The target was a glutathione transferase from the mite Blomia tropicalis. Its binding site consisted mostly of loops, with a few helical residues, and the binder was a nanobody.

Target sequence: MAPLKIGYWDVRGFAEPIRMLLKHLNIEFEETRYGFGNDSEESLPNRDEWLAEKFTLGLEFPNLPYLFDGDFKMTESVAILKRLARANGMIATTEPALSYSEMIEAMIIDIRNRLINVVYAENSGTPEEFEQKLADLRERLETSLGQLEAFFQKHGSQWVAGDKLTYVDFLAYEYLDWYRVFVKSTPIFEKFAKVSDYMKRFEELPSLKEYIARDEHRSASCLSPFARIGHRWAKE

Starting nanobody: EVQLVESGGGLVQPGRSLTLSCAASGFTFFWYIGGWYRQAPGKQRELVAAIGPYYTRYADSVKGRFTISRDNAKNSIYLQMNSLRPEDTALYYCAAVKWASLYQYWGQGTQVTVSS

The two are predicted to dock like this:
Amino acid sequence: MAPLKIGYWDVRGFAEPIRMLLKHLNIEFEETRYGFGNDSEESLPNRDEWLAEKFTLGLEFPNLPYLFDGDFKMTESVAILKRLARANGMIATTEPALSYSEMIEAMIIDIRNRLINVVYAENSGTPEEFEQKLADLRERLETSLGQLEAFFQKHGSQWVAGDKLTYVDFLAYEYLDWYRVFVKSTPIFEKFAKVSDYMKRFEELPSLKEYIARDEHRSASCLSPFARIGHRWAKE
Amino acid sequence: EVQLVESGGGLVQPGRSLTLSCAASGFTFFWYIGGWYRQAPGKQRELVAAIGPYYTRYADSVKGRFTISRDNAKNSIYLQMNSLRPEDTALYYCAAVKWASLYQYWGQGTQVTVSS
């Protein structure tokens, strides 16, 4: 029996919810982590390591992250996460938890995509224009966190979709944490006690507490070196 | 359209200094990863220095002698080359990685010759 295999860049990125879900479930998996060459003195950052394999791995829609599950191969990070969640009881199956799960998944992906679109935008103009886009992101985040706060207050639930931890919580934690880590948004989170408690509750999960707290995780880049922010450059 | 135009090459004596300039149009260097490569006769092109939004990096052979910098107002990067040696003789290329498409753009090159 071959262990699961995941391929992704050597950053948290879109693979991190998958890694955390597998660690929470105590499921063994192998990783291939592709570098960007940005620790090399020989080249500017690039995708050469991935491109050398991209079209030879037998993937129908070649991309990162990918999953090998025996002979079964797939891509698309959220699809991979949901496959693993369905197989392991980490998905809501009754109403209203199922509907809340899907609604909040969509909301969290929107929050993530707004950030991605700002930090990866081609030709962002001046540094001042970029800072304006970041300020707009923070304002939108504050609105979304206020709505999440009200949701938690109204429903009294431990987790996004109810009292049961599901795959949505792994998406929500990771992508909200990106805002704390590199968008300078921690003061905004501090305005919302239920959201702050939620983030801490996830960090205190016995299965993940050590992983999240260790230096390797805390110092890891969230995004590729091609993002305007979110990559931690090696320091000597 | 992206264009990179180098200037500042020439013939210099060992121990002297030169500054190479690379002016860009079609993108803002601050948001892209820029760099200088060089190619000596009969050798492969090698990275000399790189500059991103928040870092610089140098080849071991030039550390302490060369400094890469950026002037956002002029949309340019520079390579300050001090204590030049005959081994630094090469065609020097400005390069930038175009974000999103991962294309690497190149200037036409400027010759640096270090000779008595």

All structures and outcomes were computed rather than measured, with each effect judged by comparing predicted interfaces. Residues were numbered sequentially along each chain, without an antibody numbering scheme. Every substitution was made in the parent sequence, meaning the best nanobody so far.

## Trial 1: Tyr54→Arg + Arg57→Lys + Trp99→Pro

In CDR2, Tyr54 rested against target Ile229, and Arg57 grazed the target loop from Asn38 to Ser40. In CDR3, Trp99 lay against target Tyr120 and Phe226. The triple variant was predicted to be a worse binder and was discarded.

Lys57 hydrogen-bonded to the target backbone at Ser40 and Ser43, but Arg54 only brushed target Trp233, and Pro99 met target Arg228. Lost aromatic packing may have outweighed the new bonds.

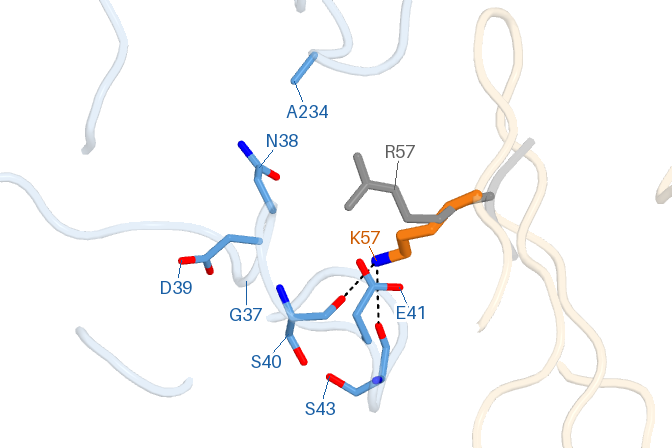
Arg57→Lys is shown with the old side chain gray, the new one orange, and target residues, including Asn38, Ser40 and Ser43, blue. These views use one predicted model apiece and draw its polar contacts as dashes; the text counts only contacts that most of the models share.

## Trial 2: Tyr55→Val

Tyr55 of CDR2 lay against target Trp233. According to the structural model, replacing it with valine decreased binding, so the parent sequence stood.

Valine still touched that tryptophan, while binder Trp31 and Ile33 gained contacts with target Gly125 and Trp233, respectively. These contacts did not explain the decline.

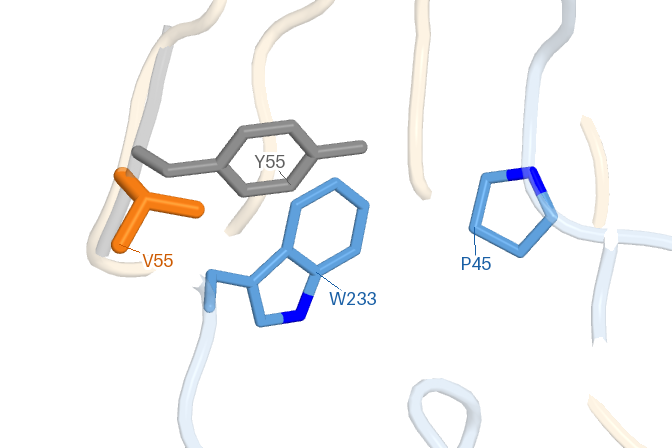
Tyr55→Val is shown beside target Pro45 and Trp233.

## Trial 3: Tyr54→Thr + Tyr55→Lys + Ala59→Ser + Leu102→Phe

The two tyrosines contacted target Ile229 and Trp233, while Ala59 in CDR2 and Leu102 in CDR3 grazed target Glu41 and Arg47, respectively. Predicted affinity declined from that of the parent sequence, and the set was dropped.

Phe102 settled against target Asn46, Arg47 and Phe226, and Lys55 stayed on target Trp233. However, Thr54 scarcely reached the target, Ser59 had no stable partner, and framework Leu47 lost target Glu41. Poorer CDR2 packing was one possible cause.

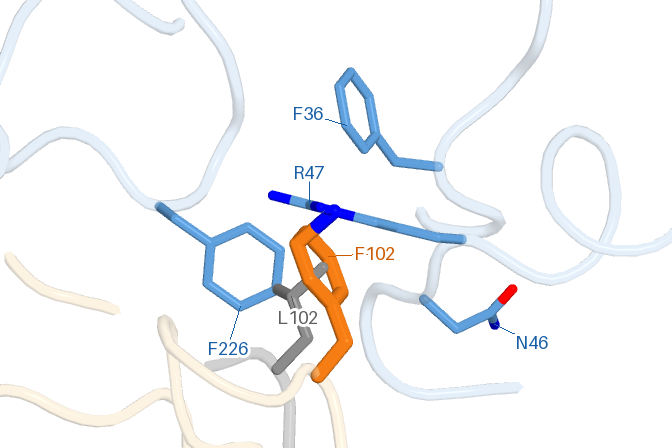
Leu102→Phe is shown with target Asn46, Arg47 and Phe226.

## Trial 4: Phe30→Trp + Pro53→Gly + Leu102→Arg

Phe30 of CDR1 touched target Pro127, Pro53 of CDR2 made no lasting contact, and Leu102 skimmed target Arg47. Modelled engagement of the target intensified, and this variant became the parent sequence.

Trp30 spanned target Pro127, Phe130 and Arg228, and its backbone hydrogen-bonded to that arginine. Gly53 only brushed the same residue, and Arg102 had no steady partner. The broader indole ring plausibly helped, although its contribution was not isolated.

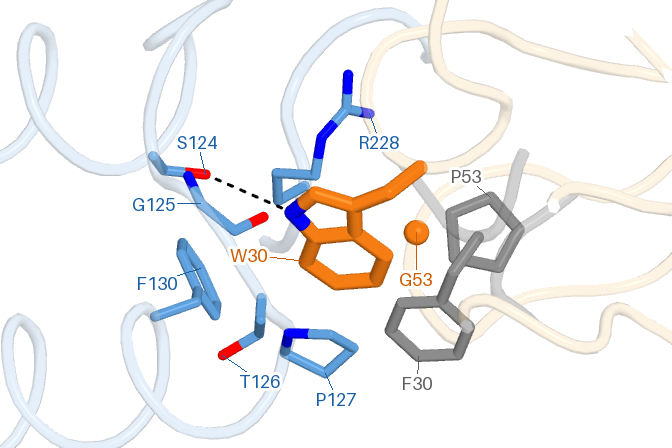
Phe30→Trp + Pro53→Gly is shown near target Pro127, Phe130 and Arg228.

## Trial 5: Ala95→Ile

Ala95, at the base of CDR3, lightly touched target Leu44. With isoleucine there, predicted binding got far worse, and alanine was retained.

Ile95 made fuller contact with that leucine, so contacts alone did not explain the loss. The branched side chain may have crowded a spot already occupied by binder Tyr37, Leu47 and Val97.

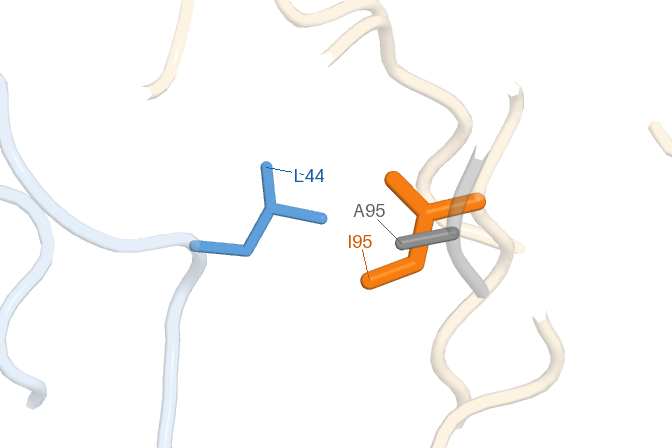
Ala95→Ile is shown next to target Leu44.

## Trial 6: Tyr32→Ala + Ile33→Val + Lys98→Arg

In CDR1, Tyr32 grazed target Arg228, and Ile33 contacted target Pro45, Pro225, Phe226 and Trp233. Lys98 of CDR3 formed a salt bridge with target Glu122. The prediction was for a better binder, and all three substitutions were carried forward.

Ala32 made no stable contact, Val33 kept target Pro45 and Trp233, and Arg98 preserved the salt bridge. The backbone of binder Ser101 gained a hydrogen bond to target Arg47. Smaller CDR1 side chains may have let the loops settle differently.

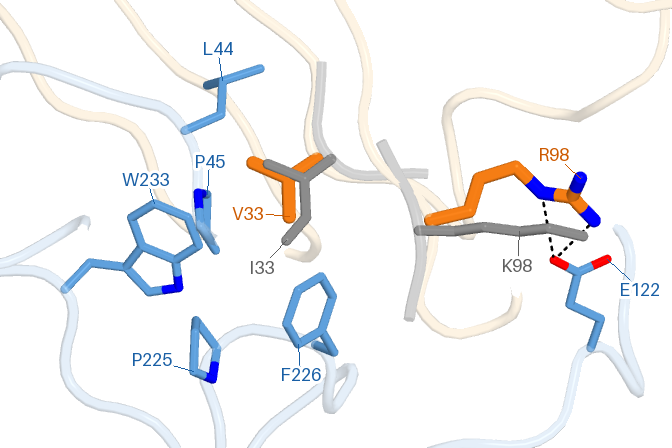
Ile33→Val + Lys98→Arg is shown with target Pro45, Glu122, Phe226 and Trp233.

## Trial 7: Tyr54→Val

Tyr54 now lay against target Phe130 and Ile229 and hydrogen-bonded to target Glu131. In the model, valine decreased binding, so tyrosine stayed.

Val54 kept only target Ile229, and binder Arg98 lost its salt bridge. Valine probably lacked both the reach and the polar tip that this patch suited.

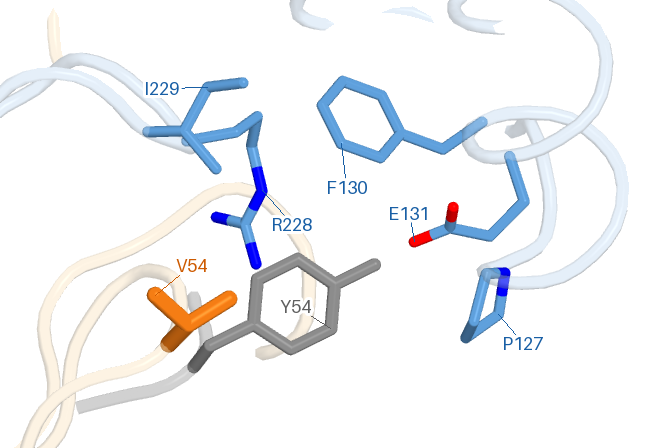
Tyr54→Val is shown among target Phe130, Glu131 and Ile229.

## Trial 8: Thr28→Ser + Tyr55→Ser + Trp99→Ile + Ser101→Asn

Thr28 of CDR1 had no steady partner, and Tyr55 touched target Trp233. Trp99 contacted target Tyr120 and Phe226, while the Ser101 backbone bonded to target Arg47. Computed affinity improved, making this variant the parent sequence.

Ser28 grazed target Glu122 and Gly125, Ser55 remained on target Trp233, and Asn101 lost contact. Ile99 lay against target Phe226 and Arg228, while binder Trp31 gained packing with target Val119 and Tyr120 and a hydrogen bond to target Ser124. A smaller residue 99 may have made room for Trp31, but no single substitution could be credited.

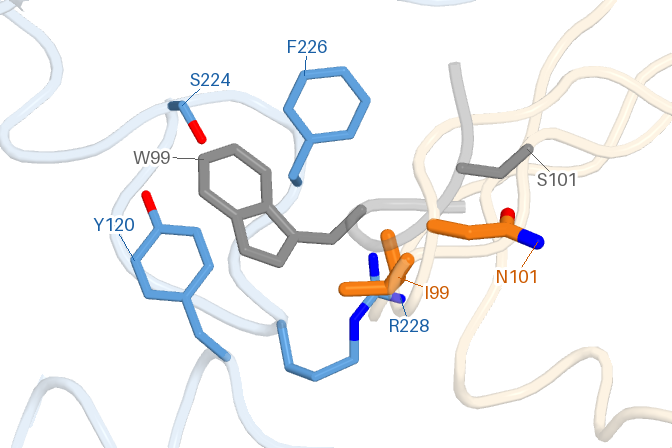
Trp99→Ile + Ser101→Asn is shown with target Tyr120, Phe226 and Arg228.

## Trial 9: Tyr54→Arg

Tyr54 still hydrogen-bonded to target Glu131 and touched target Ile229. Predicted engagement by the arginine variant waned sharply, and it was rejected.

Arg54 formed a salt bridge with the glutamate but left the isoleucine, and binder Trp31 lost its newly gained contacts. An ion pair apparently could not repay those losses.

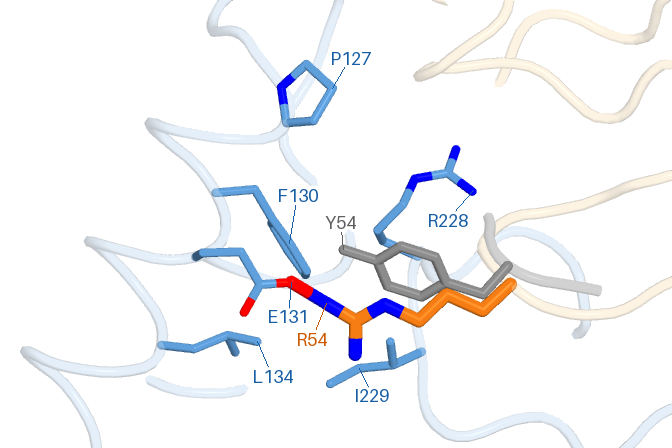
Tyr54→Arg is shown near target Phe130, Glu131 and Ile229.

## Trial 10: Arg102→Gly

Arg102 by now rested against target Phe226 and Arg47, despite sharing the latter's positive charge. With glycine, modelled binding got worse, so arginine remained.

Gly102 scarcely touched target Arg47, and binder Trp31 lost target Val119 and its hydrogen bond to target Ser124. The long side chain's packing seemed to matter more than relief from repulsion.

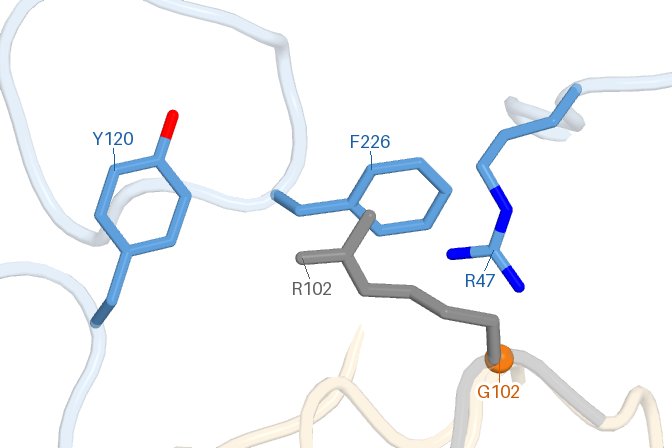
Arg102→Gly is shown with target Arg47, Tyr120 and Phe226.

## Trial 11: Val33→Met + Ala96→Ile + Arg102→Asn

Val33 contacted target Pro45 and Trp233, Ala96 of CDR3 grazed target Leu44, and Arg102 lay against target Arg47 and Phe226. The variant was predicted to be a much worse binder and was set aside.

Met33 added target Phe226, and Ile96 gained nothing. Asn102 left that phenylalanine but hydrogen-bonded to target Asp48 and the backbone of target Arg47. Meanwhile, binder Trp30 lost target Phe130 and its bond to target Arg228, and binder Trp31 lost target Val119. Added bulk may have displaced CDR1.

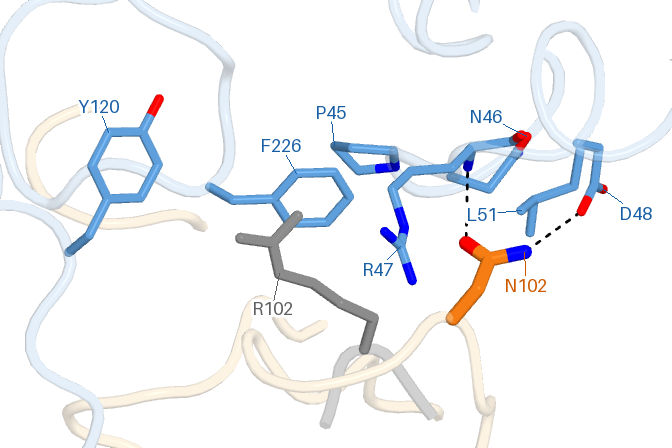
Arg102→Asn is shown beside target Asn46, Arg47, Asp48 and Leu51.

## Trial 12: Gly52→Phe

Gly52 of CDR2 only brushed target Arg228 and Trp233. According to the model, phenylalanine decreased binding, leaving the parent sequence in place.

The ring contacted target Phe226, Ala227, Arg228 and Trp233, but binder Trp31 shifted from target Val119 and Tyr120 toward Gly125. Accommodating so large a group probably disturbed the neighbouring loop.

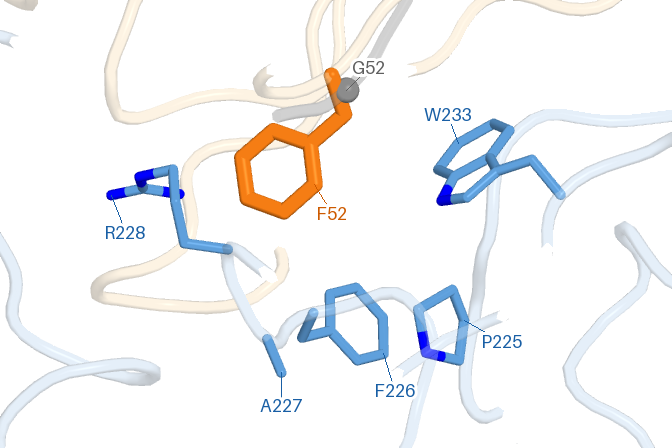
Gly52→Phe is shown with target Phe226, Ala227, Arg228 and Trp233.

## Trial 13: Gly52→Asn

The same glycine, in slight contact with target Arg228 and Trp233, was changed to asparagine. Predicted affinity improved over the parent sequence, and the substitution was kept.

Asn52 hydrogen-bonded to target Arg228 and the backbone of target Pro225, and it rested on target Trp233. The compact amide apparently satisfied polar groups without displacing other contacts.

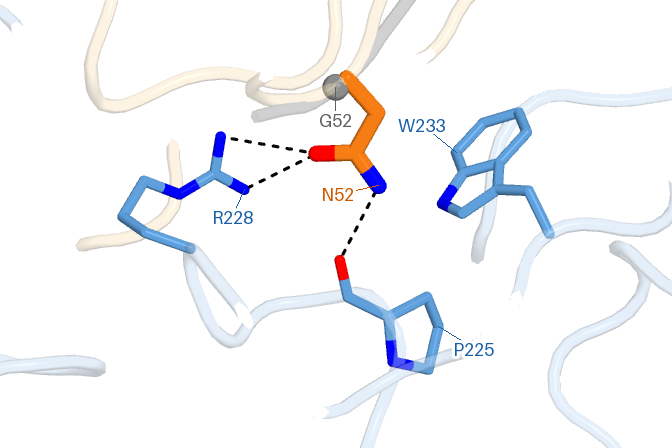
Gly52→Asn is shown with target Pro225, Arg228 and Trp233.

## Trial 14: Arg102→Phe

Arg102 still lay against target Arg47 and Phe226. Computed engagement by the phenylalanine variant persisted essentially unchanged, and the parent sequence was retained.

Phe102 kept both partners without the like charge, suggesting that packing surface mattered more here than charge.

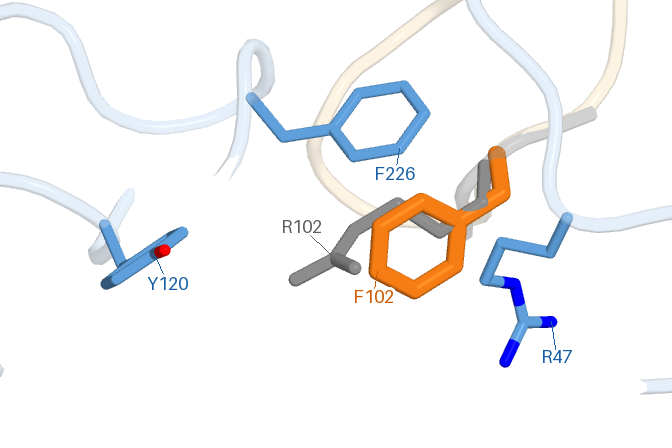
Arg102→Phe is shown near target Arg47, Tyr120 and Phe226.

## The resulting design

The best design came from trial 13. It was predicted to bind far better than the starting nanobody, with a confidently modelled interface.

Final nanobody: EVQLVESGGGLVQPGRSLTLSCAASGFSFWWAVGGWYRQAPGKQRELVAAINGYSTRYADSVKGRFTISRDNAKNSIYLQMNSLRPEDTALYYCAAVRIANRYQYWGQGTQVTVSS

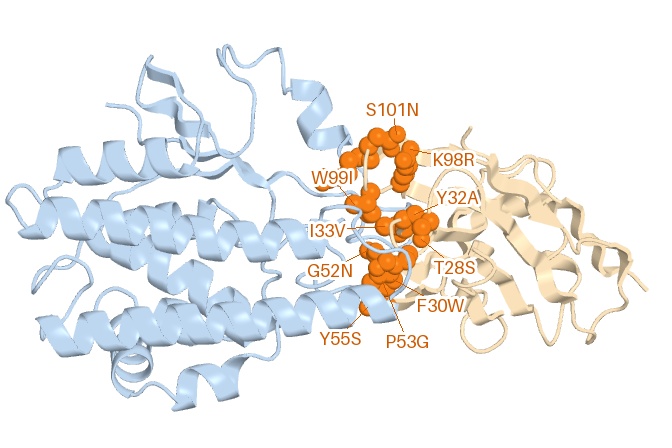
The final complex is shown with the target pale blue, the binder pale orange, and side chains differing from the start as orange spheres.

The predictions favored a binder with large aromatics at positions 30 and 31, covering the target from Val119 to Phe130 as well as Arg228. Single substitutions supported a compact amide at binder position 52, tyrosine at 54 to span target Glu131 and Ile229, and a long or aromatic side chain at 102. Binder Tyr37, Leu47 and Val97 supplied hydrophobic packing around target Leu44. Smaller hydrophobic residues at binder positions 33 and 99, and serine at 55, were favored only as parts of combinations.

The predictions disfavored isoleucine at binder position 95, phenylalanine at 52, valine at 55, glycine at 102, and the tested replacements of Tyr54. Added contacts did not pay when binder Trp30 or Trp31 lost its hold on the target.